An antibody Fv against a NIPSNAP domain-containing protein from Hyphomicrobiales

The surface covered by the binder consisted of a helix and the loop following it, rich in small and nonpolar side chains, beside a patch of charged residues. The target was a NIPSNAP domain-containing protein from Hyphomicrobiales, possibly one domain of it. All structures and binding outcomes here were computed, and none was measured.

Target sequence: MYMRVTTFKVDPARLPELAQRVQDMKRLANVIPGLVSSHVAWRSDGHGTVVGIYESQERATAAVKRIQAMWGVMASLVTEAPRVDAYDVVAPMLAKD

Starting Fv, numbered sequentially along each chain: VH: QVQLQESGPGLVAPSQSLSITCTVSGFSVSSYMFNWVRQPPGKGLEWLGMILWDDGDSYNSALKSRLSISKDNSKSQVFLKMNSLHTDDTARYYCARLKKSKIDYWGQGTTVTVSS VL: DIVLTQSPASLSASVGETVTITCRASGNVGTDLAWYQQKQGKSPQLLVYYGNKRADGVPSRFSGSGSGTQYSLKINSLQPDDFGSYYCQHFYNMPPTFGGGTKLEIK

The predicted pose of the binder on its target:
Amino acid sequence: MYMRVTTFKVDPARLPELAQRVQDMKRLANVIPGLVSSHVAWRSDGHGTVVGIYESQERATAAVKRIQAMWGVMASLVTEAPRVDAYDVVAPMLAKD
Amino acid sequence: QVQLQESGPGLVAPSQSLSITCTVSGFSVSSYMFNWVRQPPGKGLEWLGMILWDDGDSYNSALKSRLSISKDNSKSQVFLKMNSLHTDDTARYYCARLKKSKIDYWGQGTTVTVSS
Amino acid sequence: DIVLTQSPASLSASVGETVTITCRASGNVGTDLAWYQQKQGKSPQLLVYYGNKRADGVPSRFSGSGSGTQYSLKINSLQPDDFGSYYCQHFYNMPPTFGGGTKLEIK
């Protein structure tokens, strides 16, 4: 398992538009091979985070163009370049149902 | 002081390739997005493509097969390449800095003439 | 792709007049619409962004309005320096596109 954590910032006045862009990105995310889970969260001050979990680092590397396309949907909203942190060890904390 | 300066070949023959360099100063290339825009003589502005902070690129759908945009953060440069030139590609070519849904700085542009 | 249709394509006016240029989008562009001024022989310059916010140094006689699919640029009390071409552009989604432009000429 491989995790990508991307932090971003938008103008708080544009948060309703962020919510719409997230809905538009769902189609792009759902076609990424090897993406296990993806969540977007944000605060009222405009700070946000995307957490993507991939089957492997190889899958995440192969997804780079598709990840870039999703950030293309967000490009007009971000106030600074997003920062990416990646983790090659991922431990699930919850029992699977 | 923010500056963008385009440098291109001037005159190019049809079917050949165009390469334009945008040299940037006064800010970090890695923190911004960049657009390429052209303007044929006497005509309007046409968006060609852009490059994001993470090297993600996007292109005008009608021109996509002939365009590539790249950058070199260490040299403070952004590049446009266009293949298979036609005389219709004669235009002034601009690089432009993008942030927060606006182009806030434009280069002076460089004129490219495609002629046999 | 979202198409921006500017009207009129050209316009003649006298110094001191008030003019309005329109930009219609084929789909919702939210607040991601900007206006640029291009004087003959010069690079474009930003006038208005987010539909209605003036860029730094732009005189208050320029005003943008509209939302969704209908946008306008209004120029009150035209000055000699205001003649040139005006373009709208959206950055709502990819690809960002320009309107066809409006040429404003002195009468």

Initially, heavy-chain M33 and L52 rested on target A75, heavy-chain W53 lay against target W71, A75, V78, A81 and P82, and heavy-chain D54 made a backbone hydrogen bond with target Q68. Light-chain D32 formed salt bridges with target R14 and R21, close to the like-charged E17. Each design was built from, and compared with, the best one so far, called the template.

Heavy-chain S30K/L52Y greatly worsened predicted binding. S30, in CDR-H1, had only grazed target A81, while L52, in CDR-H2, had packed on target A75. The variant could not be placed reliably. Tyrosine may have crowded the helix, but the swaps were not separated.

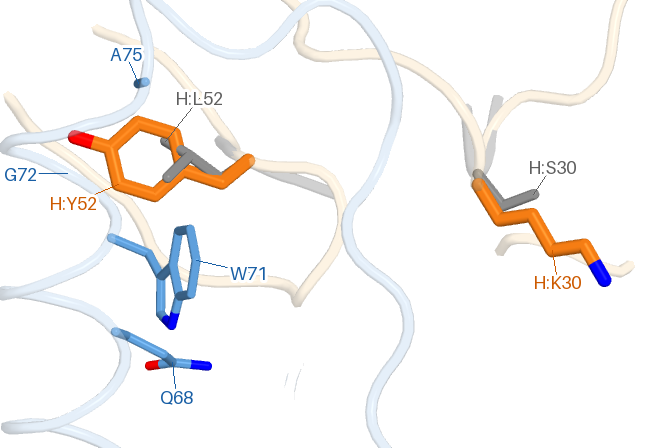
Heavy-chain S30K/L52Y near target Q68, W71, G72 and A75, with old side chains gray, new ones orange and target residues blue. In every panel, a dashed line is a polar contact in that particular model; the text goes by what most predictions agree on, which may be fewer bonds.

The predicted effect of heavy-chain M33F/light-chain D32L was strongly negative, and no dependable complex emerged. A rigid ring replaced the flexible methionine on target A75, and leucine could not pair with the target arginines. Either change could have been responsible.

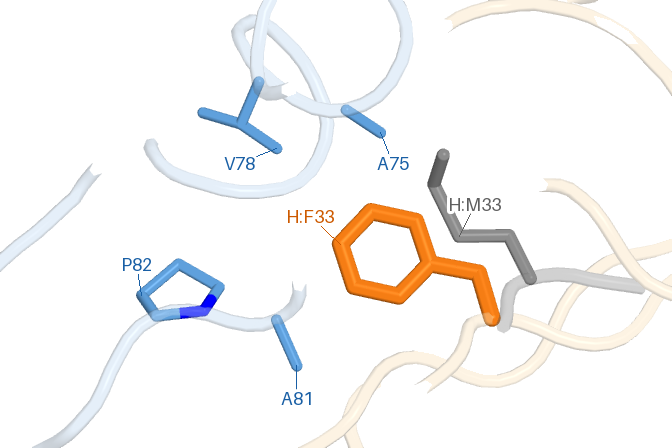
Heavy-chain M33F with target A75, V78, A81 and P82.

Heavy-chain D55R/light-chain Y92Q was computed to be unfavorable. D55 had skimmed target Q68, whereas arginine reached target P82 and V84, hydrogen-bonding to the P82 backbone. Glutamine in CDR-L3 kept the backbone bond to target R21 but lost tyrosine's packing on E17 and R21. Heavy-chain L52, W53 and D54 also lost helix contacts, which may have outweighed the gains.

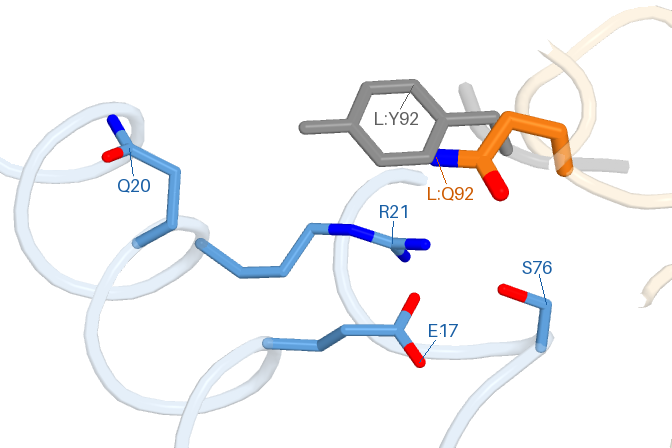
Light-chain Y92Q with target E17, Q20, R21 and S76.

Between light-chain Y92E and the template, the predicted advantage went to the template. The variant's position was uncertain, but a carboxylate where tyrosine had lain might have been repelled by target E17.

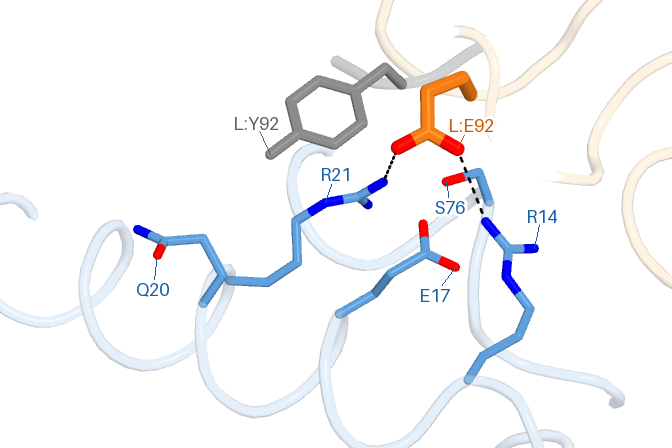
Light-chain Y92E with target R14, E17, Q20, R21 and S76.

With heavy-chain L52E/light-chain Y92L, modelled binding worsened sharply. The pair put a charge where leucine had met target A75 and removed the ring from target E17 and R21. Burying glutamate would be costly, though without a trustworthy structure or separate swaps that remained a guess.

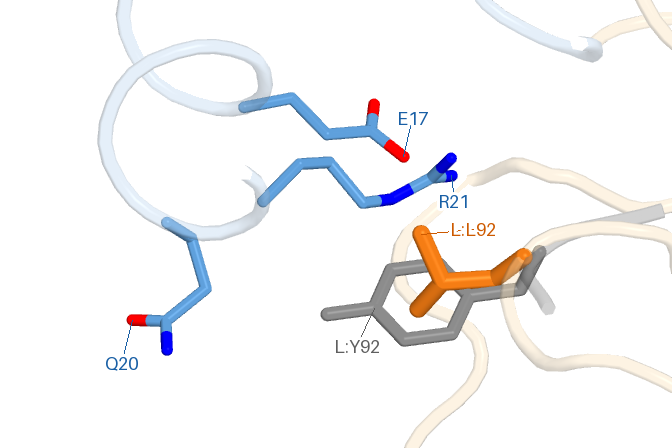
Light-chain Y92L, overlaid on the earlier design's placement, with target E17, Q20 and R21.

Heavy-chain G56L had a large negative effect on predicted binding and left no reliable arrangement. This CDR-H2 glycine had brushed target Q68. Leucine may have been too bulky there, or strained the loop.

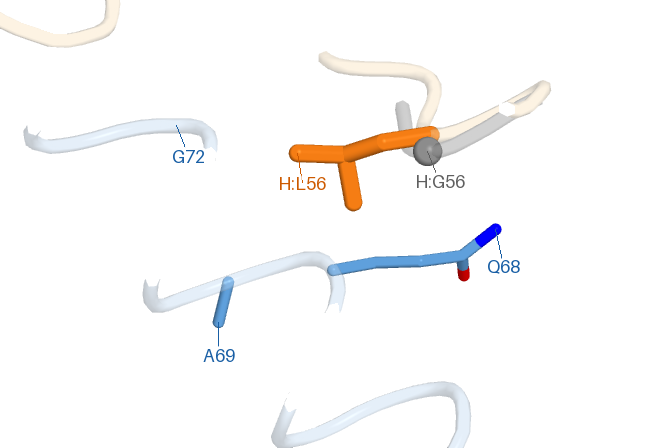
Heavy-chain G56L with target Q68, A69 and G72.

Light-chain Y92G was roughly neutral for predicted binding. The packing on target E17 and R21 disappeared while the backbone bond to R21 survived, suggesting that the ring was dispensable. The template stayed unchanged.

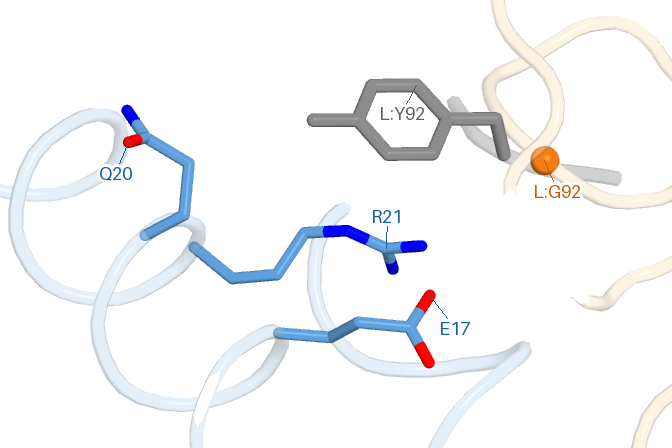
Light-chain Y92G with target E17, Q20 and R21.

Heavy-chain S58F against the template gave a large predicted advantage to the variant. The CDR-H2 serine had made no lasting contact, but phenylalanine lay on target A69 and G72. Such small residues leave a helix face open, probably allowing a flat ring to settle closely. This design became the template.

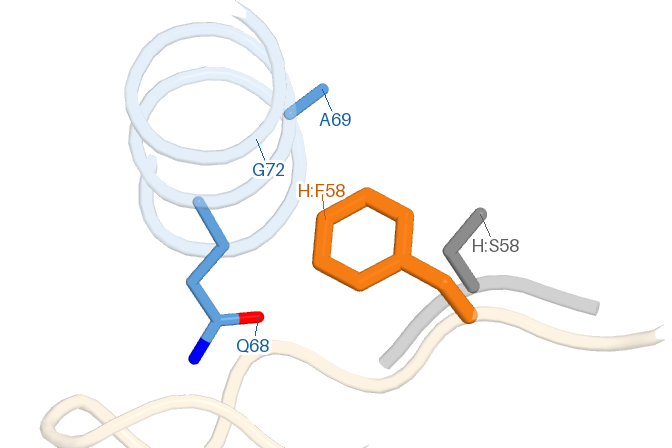
Heavy-chain S58F with target Q68, A69 and G72.

Heavy-chain K100S/light-chain P96Y improved predicted binding. In CDR-H3, lysine's packing on target T79 gave way to backbone-to-backbone hydrogen bonds with target S76 and V78. The CDR-L3 proline had made no consistent contact, and tyrosine lightly touched target G72, A75 and S76. Heavy-chain S31, L52 and L98 gained contacts, while light-chain F91 and Y92 lost some. Closer seating of the heavy chain may have helped, but neither swap could be credited alone. Both entered the template.

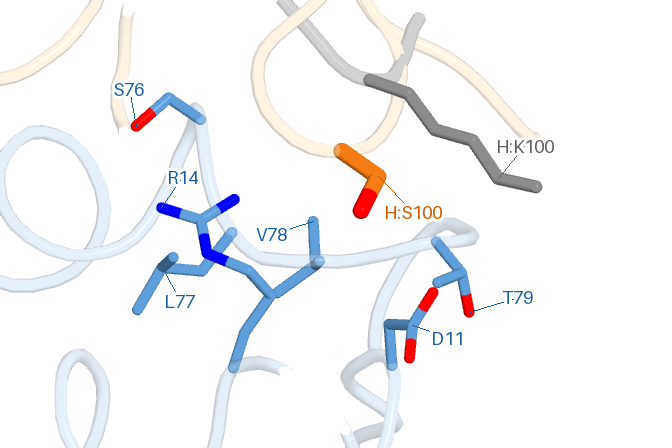
Heavy-chain K100S with target D11, R14, S76, L77, V78 and T79.

The computed effect of heavy-chain L52Q/S101W was strongly negative. Glutamine traded packing on target W71 and A75 for a hydrogen bond to the Q68 backbone. Tryptophan, in CDR-H3, leaned on target R14 but gave up serine's hydrogen bond to it and the backbone pairing with target S76. Both sites plausibly suited their original chemistry better.

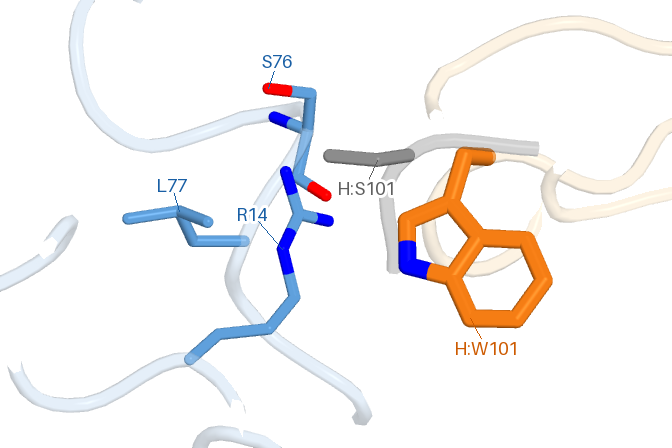
Heavy-chain S101W with target R14, S76 and L77.

Heavy-chain F58L was unfavorable for predicted binding. Leucine only skimmed target Q68, A69 and G72, and heavy-chain L52 shifted from target W71 and A75 to Q68. A branched side chain apparently covered this flat patch less well than the ring.

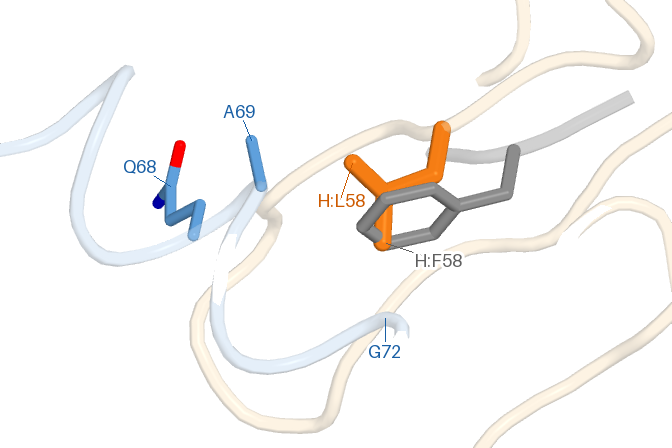
Heavy-chain F58L with target Q68, A69 and G72.

Comparing heavy-chain G56D with the template, the prediction heavily favored the template. Aspartate packed on target Q68, but heavy-chain D54 lost its bond to that residue, and heavy-chain L52 and F58 lost target W71 and A69, respectively. As with leucine, the added bulk may have disturbed the loop.

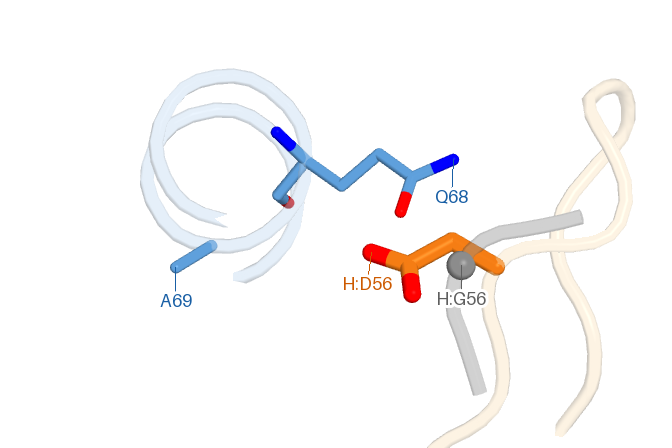
Heavy-chain G56D with target Q68 and A69.

Predicted binding fell steeply with heavy-chain M50W/D54Q, both in CDR-H2. Tryptophan packed on target A75, which methionine had hardly reached, while heavy-chain L52 lost that contact. Glutamine lost the backbone bond to target Q68 and merely brushed P82 and V84. Crowding, the missing bond or both could have contributed.

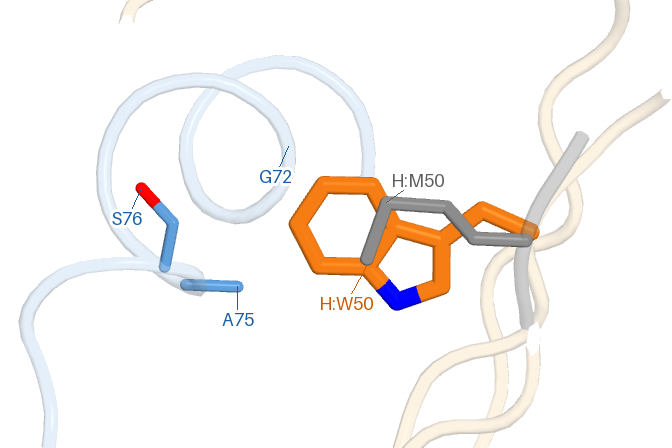
Heavy-chain M50W with target G72, A75 and S76.

The modelled effect of heavy-chain G56S/light-chain D32G was about neutral. Serine grazed target Q68 as glycine had, although neighboring helix contacts loosened. In CDR-L1, glycine gave up the salt bridges to target R14 and R21 but also removed the charge beside E17, and heavy-chain S100 gained a bond to R14. These changes may have offset one another. Neither swap was kept.

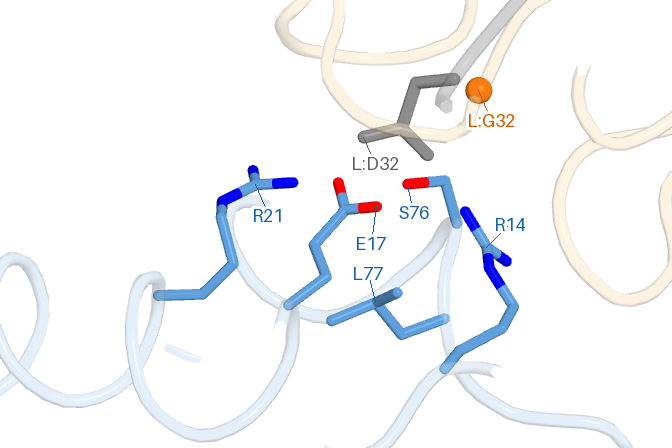
Light-chain D32G with target R14, E17, R21, S76 and L77.

Heavy-chain F58Y was predicted to be unfavorable. Tyrosine hydrogen-bonded to the target Q68 backbone in place of packing on A69 and G72. Accommodating the hydroxyl may have drawn the ring off the helix.

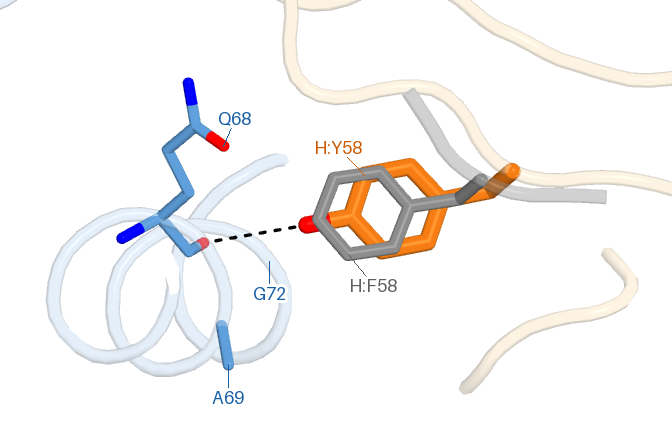
Heavy-chain F58Y with target Q68, A69 and G72.

Heavy-chain L98K versus the template gave the predicted advantage to the variant. The CDR-H3 leucine had packed on target S76, whereas lysine hydrogen-bonded to S76 and the A75 backbone. An amine probably suited the exposed carbonyls at this helix end. Heavy-chain D57 also gained a salt bridge to target K65, though heavy-chain L52 and W53 left target A75. The swap was kept.

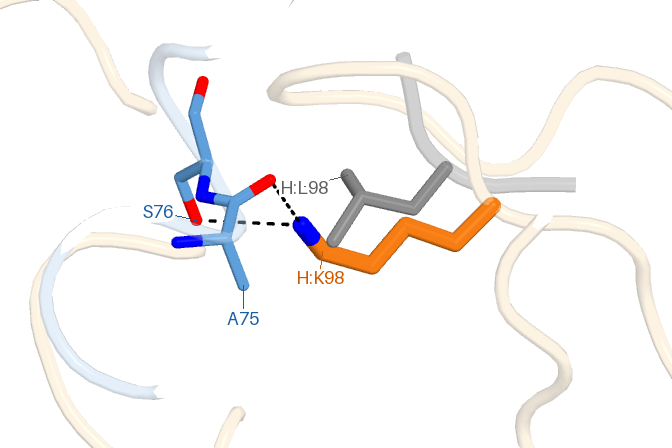
Heavy-chain L98K with target A75 and S76.

The best design overall carried heavy-chain S58F/L98K/K100S and light-chain P96Y. Its predicted binding was far better than the start's, and its interface was modelled with confidence.

Final Fv: VH: QVQLQESGPGLVAPSQSLSITCTVSGFSVSSYMFNWVRQPPGKGLEWLGMILWDDGDFYNSALKSRLSISKDNSKSQVFLKMNSLHTDDTARYYCARKKSSKIDYWGQGTTVTVSS VL: DIVLTQSPASLSASVGETVTITCRASGNVGTDLAWYQQKQGKSPQLLVYYGNKRADGVPSRFSGSGSGTQYSLKINSLQPDDFGSYYCQHFYNMPYTFGGGTKLEIK

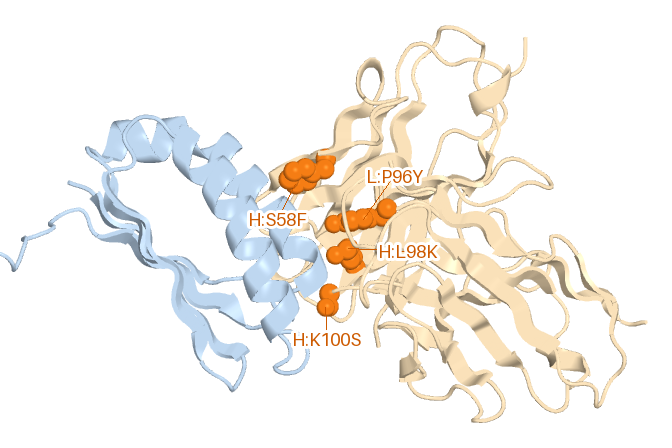
The final complex, with the target pale blue, the binder pale orange and side chains differing from the start as orange spheres.

The predictions favored nonpolar cover on the target helix and hydrogen bonds at its end. Heavy-chain position 58 did best with phenylalanine over target A69 and G72, ahead of serine, leucine and tyrosine. Heavy-chain M33, L52 and W53 supplied the packing from target W71 to P82. Around target A75, S76 and R14, the preferred set was lysine at heavy-chain 98 and small, polar serines at 100 and 101, accompanied by light-chain Y96. Light-chain Y92's ring appeared optional, and light-chain D32's salt bridges could be lost in one pairing at little net cost.

The predictions argued against anything larger than serine at heavy-chain 56 and against glutamate at light-chain 92. Every design replacing heavy-chain L52 fared badly, although always with a second swap. New contacts generally did not pay when CDR-H2 lost its hold on the helix.